The site on this ABM domain-containing protein from Ligilactobacillus poses a mixed chemical problem. A helix presents methionine, isoleucine and tyrosine side chains near a stretch of loop whose backbone offers hydrogen bonds, and charged groups of both signs sit among them. A binder has to cover the greasy parts while keeping the polar ones satisfied. Every structure and binding outcome described here comes from a predictive model rather than from measurement.

Target sequence: MALNEINFALGPEKMLATISERYADRDFLLYKAIAKQNEYLLVDISDQGSVFETGLNYRVLKEIGTDDWDGLLELRYVTLDTDQQKVFNAVVDSWVNPAVRPTGLKTSKLLISLKKDFQFLLMNVWEDEADYLAWNDSPENKVAQFGHDGNQAPVDKLYNRAN

Starting design, a 66-residue minibinder: DDLTLVFIKKYRDKSGNIVWLLLSASEDREIYEFSFFDDDGNELEVTEERRDFLDDFLEEHGIAPQ

The two are predicted to dock like this:
Amino acid sequence: MALNEINFALGPEKMLATISERYADRDFLLYKAIAKQNEYLLVDISDQGSVFETGLNYRVLKEIGTDDWDGLLELRYVTLDTDQQKVFNAVVDSWVNPAVRPTGLKTSKLLISLKKDFQFLLMNVWEDEADYLAWNDSPENKVAQFGHDGNQAPVDKLYNRAN
Amino acid sequence: DDLTLVFIKKYRDKSGNIVWLLLSASEDREIYEFSFFDDDGNELEVTEERRDFLDDFLEEHGIAPQ
């Protein structure tokens, strides 16, 4: 088991760099949003509890693939009731089999919010954006049916490694 | 070692500009330092308006002022 918690914050690069400098002994990863100018994501993978009182805090429910953070980071936010959790978990569990795993998916982590009930985050690292797009736009995307906060579509955010 | 708590607040000021407050405090919620940034990450000076926002934020989160 690699991680128990993943915590992160959003903000401008120089602000997040200030945090990274203050906690130089933590394992931080910095990502830059593809779709939004000046949005950066600072991911804490130290497994030492969160320093972020107003950040995004998650418990790791499962991990699939390698622990490789290089590539395209996808954050797919979904709201899942109890029955939907069973279906969603079954789809993610199927990726343990490399023959079923989407081409180019290096790691997948299913996370549950520590702050808000029924809020989940699928954290995927892809080889590149082309592999993500090929999967996301295909019938093989069996998680496309799950939305966020009553919406039909999830909130799906894409980031490139910035450090 | 001692855990420093980090507070981050994005807000829109009275002029309509995006401002980010970054604040650190001890586990006992005694403030260590704070900074304001614009949406481009440039540090902003502490104006009267921004100080008023900070004071409200400290009260909301039970953080002892400097």

At the outset, the binder's first strand runs along the target loop, with Val6 making backbone hydrogen bonds to target Val51 and Glu53. Binder Ile8, Trp20, Leu22 and Phe37 gather around target Met15, and binder Glu33 forms a salt bridge with target Arg22. Each variant is built on the reference, meaning the best design up to that point, and compared with it.

With Leu5His and Ser35Leu, the modelled interaction gets stronger. On the first strand, Leu5 simply rests against target Glu53, whereas histidine keeps that contact and adds a hydrogen bond, a more natural match for a carboxylate. On the third strand, Ser35 has no steady contact, and leucine only grazes target Thr18. Nearby, binder Thr4 trades packing against target Tyr23 for another hydrogen bond, while Leu3 and Val6 lose contact with target Val51 and Phe52, respectively. The histidine offers the more obvious explanation, but neither substitution is tested alone. Both enter the reference.

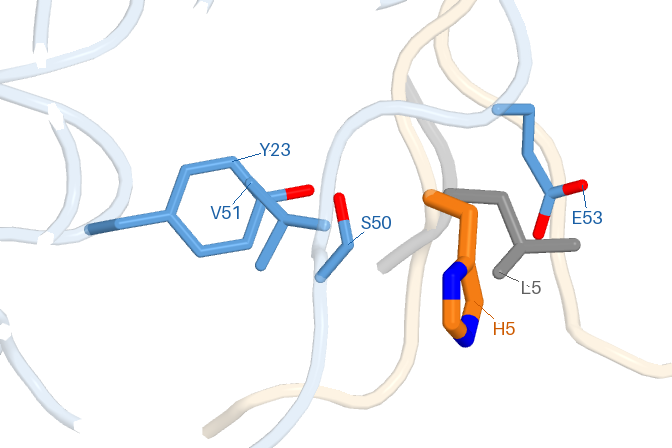
Leu5His near target Tyr23, Ser50, Val51 and Glu53, with the old side chain in gray, the new one in orange and target residues in blue. Here and below, any dashes link polar atoms that lie close in one sampled model; a bond that most other predictions lack is treated as absent in the text.

Leu22Ile leaves the modelled interaction about the same. This second-strand leucine lies against target Met15, Thr18 and Ile19, and isoleucine keeps Met15 and Ile19 but lets go of Thr18. Binder Ile8 takes over from Val6 in touching Ile19, and the hydrogen bonds to target Tyr23 rearrange. The hydrophobic patch seems to accept either isomer, and Leu22 stays.

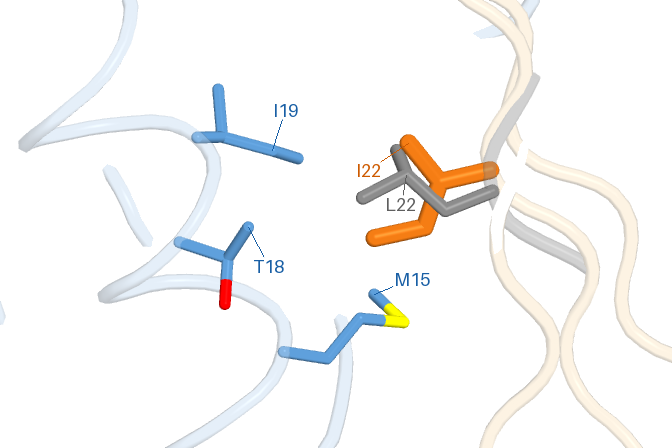
Leu22Ile beside target Met15, Thr18 and Ile19.

Phe37Leu together with His61Val makes the modelled interaction much weaker. Leucine on the third strand still meets target Met15, as the phenylalanine does, although binder Leu22 loses target Thr18. In the binder's helix, valine gives up the faint contact of His61 with target Thr54. These small differences do not explain so large a drop. A flat ring may cover the methionine better, or either substitution may disturb the binder's own packing. Neither is kept.

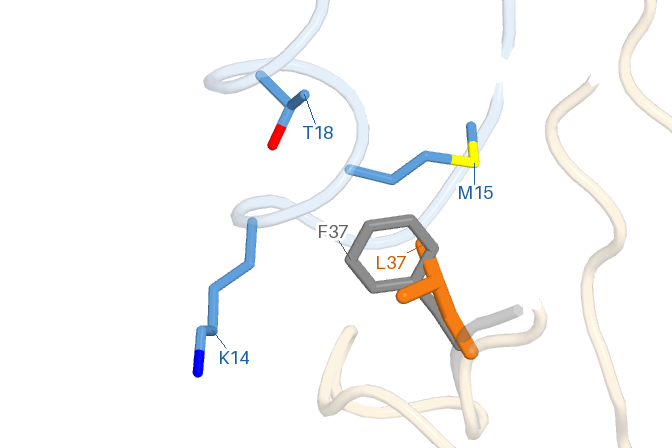
Phe37Leu with target Lys14, Met15 and Thr18.

The modelled interaction is also much weaker with Phe37Val and Asp39Tyr. Valine is short, and it only brushes target Pro12 and Met15 where phenylalanine sits firmly on Met15. In a binder loop, Asp39 lightly touches target Pro12 and Asn38, and tyrosine settles against Asn38. Poorer cover of the methionine is a plausible cause, though the tyrosine could contribute, and the pair is dropped.

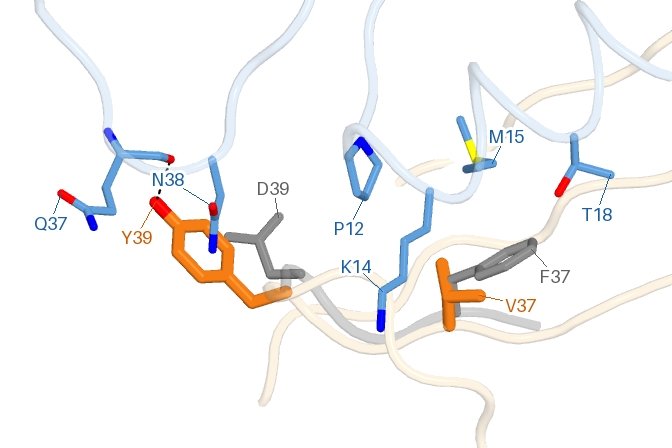
Phe37Val and Asp39Tyr among target Pro12, Lys14, Met15, Thr18, Gln37 and Asn38.

Combining Ser24Gln with Phe37His weakens the modelled interaction sharply. On the second strand, Ser24 just reaches target Arg22, and glutamine extends to Thr18 and Tyr23 as well, but all of these contacts are slight. His37 lies against target Lys14 and Met15, putting a smaller, polar ring on the methionine, and binder Ile8 shifts from Met15 to Ile19. The reference is unchanged. Leucine, valine and histidine at position 37 all accompany large losses, which suggests a need for a large nonpolar ring, although each comes with a second substitution.

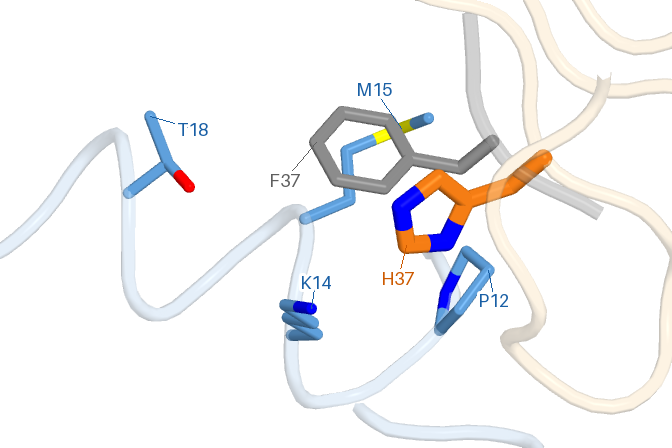
Phe37His next to target Pro12, Lys14, Met15 and Thr18.

Asp1Ser makes no real difference to the modelled interaction. Neither residue at the binder's amino terminus holds a steady contact with the target, so the charge there appears unimportant. Asp1 remains.

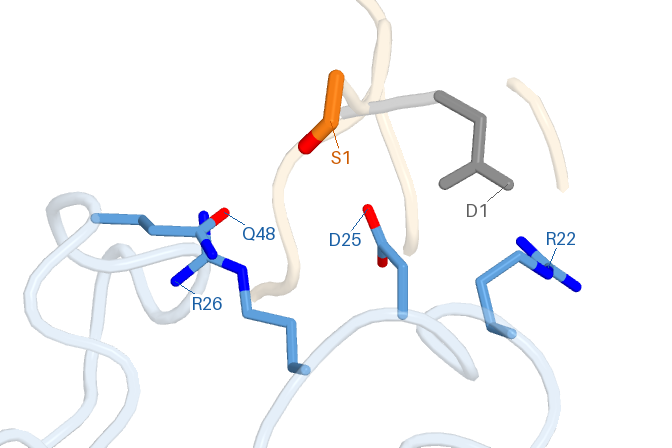
Asp1Ser with target Arg22, Asp25, Arg26 and Gln48.

With Ser24Phe alone, the modelled interaction gets stronger. Where serine only skims target Arg22, the phenyl ring nestles against Thr18, Ile19, Arg22 and Tyr23. It probably fills space that serine leaves open along the helix, with enough flat, nonpolar surface to meet both the hydrophobic residues and the long arginine side chain. The binder's amino-terminal end adjusts too: Leu3 now leans on Arg22 and Tyr23 and takes over the backbone hydrogen bond to Tyr23, which Thr4 no longer bonds at all. Binder Phe7 loses target Thr54. This variant becomes the reference.

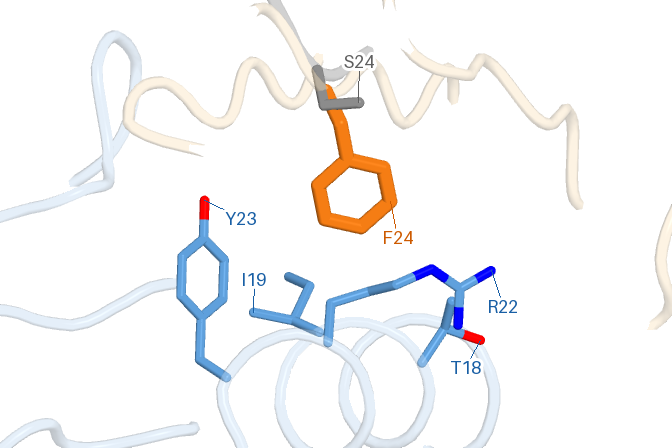
Ser24Phe against target Thr18, Ile19, Arg22 and Tyr23.

The modelled interaction holds steady with Glu45Pro. This binder loop position makes no lasting target contact with either residue, and removing a charge while stiffening the backbone has no evident effect. The proline is not adopted.

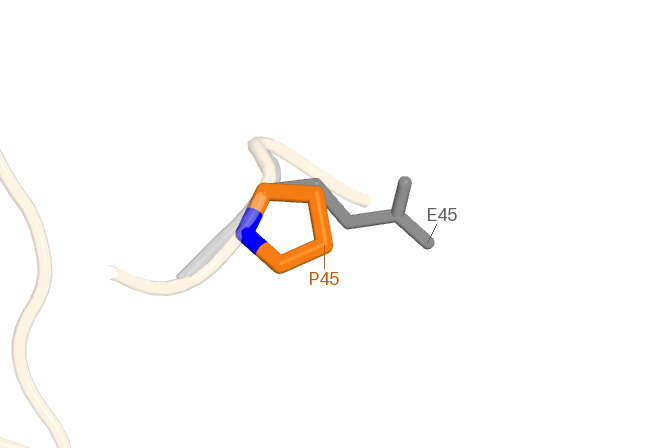
Glu45Pro, with no target residue close enough to be drawn.

Leu3Lys paired with Trp20Ser gives a weaker modelled interaction. Lysine loses the contacts of Leu3 with target Arg22 and Tyr23, and the backbone hydrogen bond returns to binder Thr4. On the second strand, the broad indole of Trp20 spans target Leu10, Gly11, Pro12 and Met15, while serine makes only glancing contact with Pro12 and Met15. Uncovering that surface is likely to be costly, but a positive charge near Arg22 might hurt as well. Both substitutions are discarded.

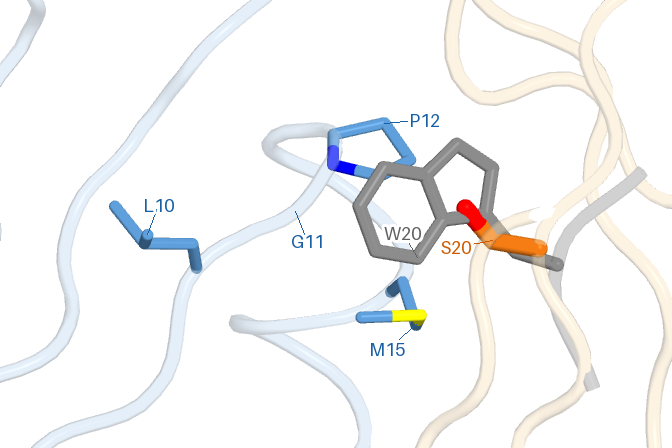
Trp20Ser beside target Leu10, Gly11, Pro12 and Met15.

For Leu3Ile with Glu45Pro, the modelled interaction is essentially unchanged. Isoleucine keeps the packing and backbone hydrogen bond with target Tyr23 but no longer lies against Arg22, and position 45 again stays clear of the target. The contact between Leu3 and the arginine looks dispensable, and the reference stands.

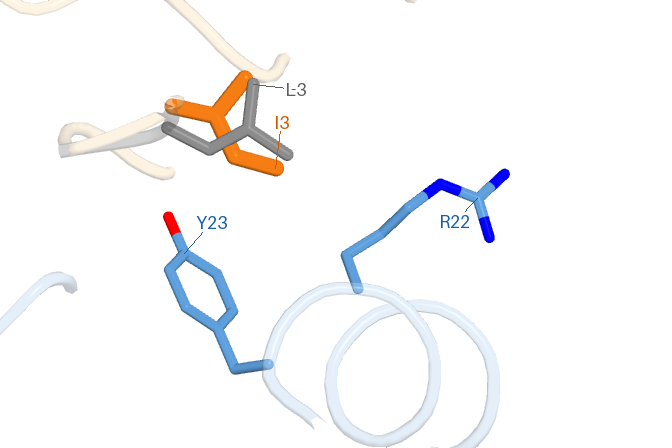
Leu3Ile near target Arg22 and Tyr23.

Leu3Ile and Phe7Tyr together leave the modelled interaction much as it is. Here Ile3 has no steady contact with the target, having lost both Arg22 and Tyr23. On the first strand, tyrosine lies against target Glu53 just as phenylalanine does, and its hydroxyl gains no hydrogen bond to the target. Neither is carried forward.

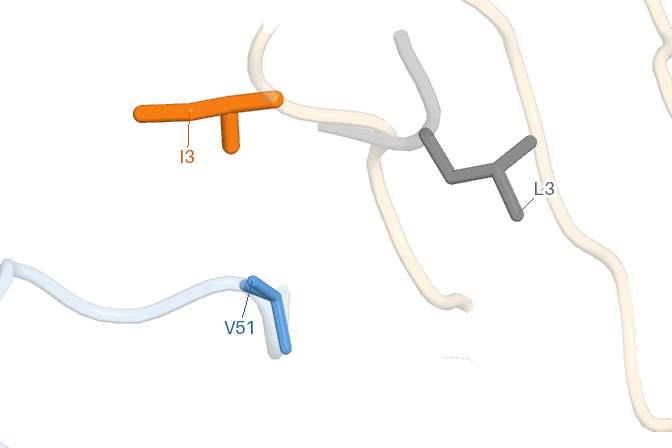
Leu3Ile with target Val51, the old binder laid onto the new pose.

Thr4Ala with Glu45Pro neither strengthens nor weakens the modelled interaction appreciably. In the current reference, Thr4 only grazes target Tyr23 and Val51, and alanine does the same, while Pro45 adds no contact. The pair is set aside.

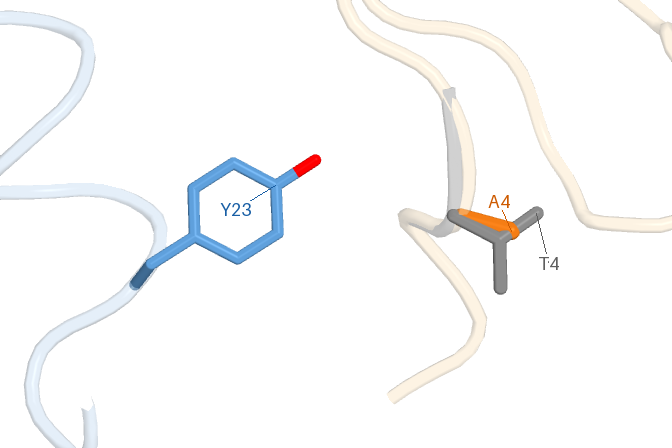
Thr4Ala beside target Tyr23.

Leu3Ile by itself produces about the same modelled interaction, even though the contacts of position 3 with target Arg22 and Tyr23 again disappear. Leu3 is retained, but its hold on the target evidently counts for little. That points toward Trp20Ser as the source of the earlier loss, without excluding an effect of the lysine's charge.

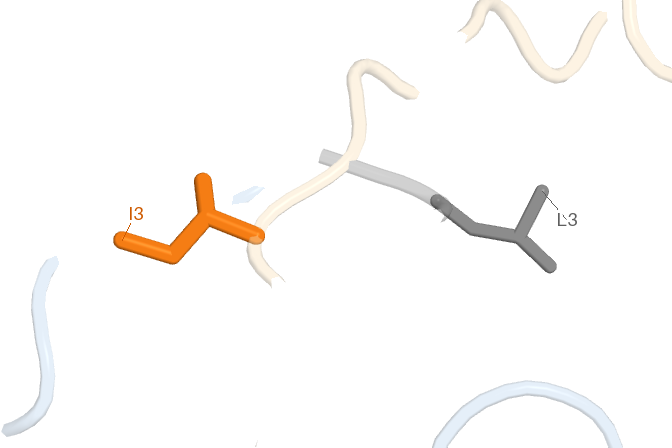
Leu3Ile, with the old binder laid onto the new pose and no target residue close enough to be drawn.

With Val6Trp and Glu33Trp, the modelled interaction gets far weaker. Val6 fits among target Ile19, Tyr23, Val51 and Phe52. Tryptophan preserves the backbone bonds to Val51 and Glu53, reaches Arg22 and hydrogen-bonds to Tyr23, but it loses Phe52, and binder Leu3 comes away from Arg22 and Tyr23. On the third strand, Trp33 exchanges the salt bridge to Arg22 for contact with target Thr18. Crowding at position 6, the loss of the arginine's charge partner, or both could be responsible. Val6 and Glu33 stay.

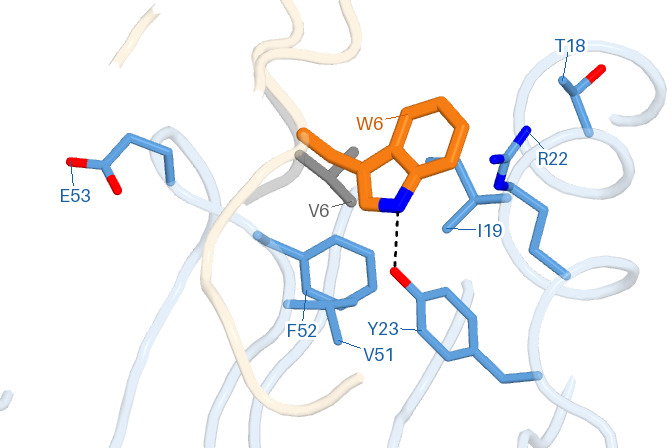
Val6Trp amid target Thr18, Ile19, Arg22, Tyr23, Val51, Phe52 and Glu53.

On its own, Phe7Tyr has no clear effect on the modelled interaction. Either ring rests against target Glu53, so the hydroxyl seems tolerated but idle, and phenylalanine is kept.

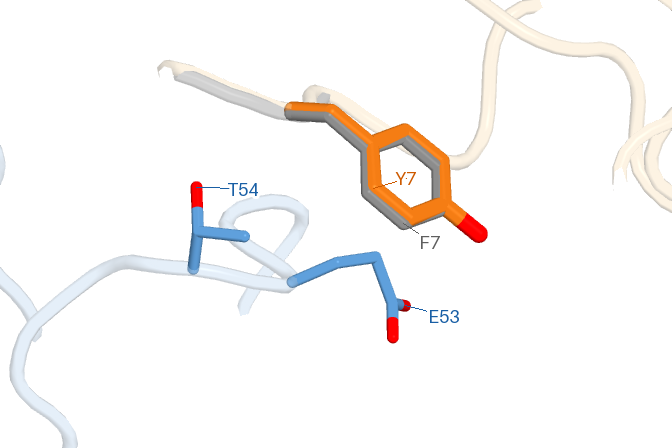
Phe7Tyr next to target Glu53 and Thr54.

The modelled interaction stays level with Glu48Gln. This position in the binder's helix has no steady target contact as either acid or amide, and the reference keeps its glutamate.

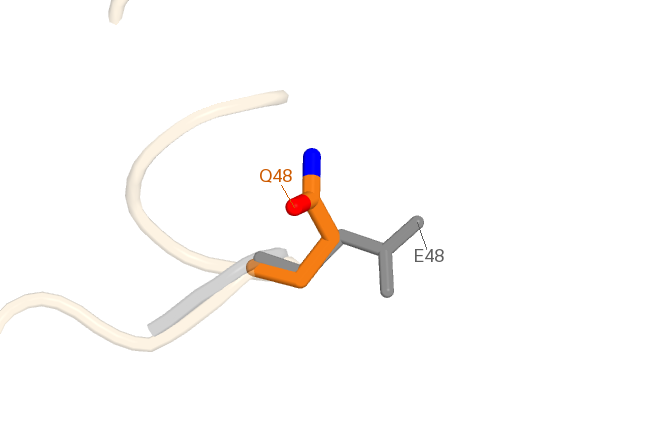
Glu48Gln, with no target residue near enough to appear.

Thr4Ala alone leaves the modelled interaction about where it is. Alanine reproduces the light contact with target Tyr23 and Val51, so the threonine hydroxyl appears to add little with Phe24 in place. The substitution is not taken up.

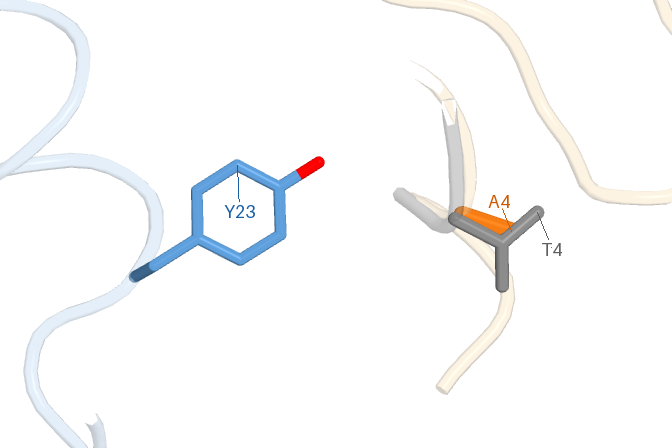
Thr4Ala near target Tyr23.

The best design overall carries Leu5His, Ser35Leu and Ser24Phe. Its modelled interaction is much stronger than that of the starting design, and its interface is predicted with confidence.

Final design: DDLTHVFIKKYRDKSGNIVWLLLFASEDREIYEFLFFDDDGNELEVTEERRDFLDDFLEEHGIAPQ

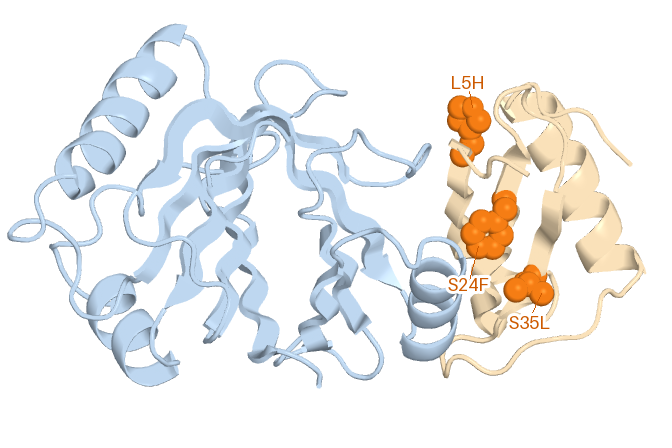
The whole final complex, with the target in pale blue, the binder in pale orange and the side chains that differ from the start as orange spheres.

For this target, the predictions favor broad nonpolar cover of the helix beside a strand that hydrogen-bonds to the Val51 to Thr54 loop. The clearest evidence is for phenylalanine at binder position 24, against target Thr18, Ile19, Arg22 and Tyr23. Around target Met15, they favor large aromatics at binder positions 20 and 37, with Ile8 alongside and leucine or isoleucine at 22. They also favor a compact valine at 6, histidine at 5 facing target Glu53 (together with Leu35), and an acid at 33 for target Arg22. All the preferences at 5, 6, 20, 33, 35 and 37 rest on paired substitutions.

On the same evidence, the things to avoid are smaller or polar replacements for Trp20 and Phe37, and added bulk at 6 combined with loss of the Arg22 salt bridge. Binder positions 1, 4, 7, 45 and 48 accept the substitutions tried, as position 3 accepts isoleucine, with no predicted gain.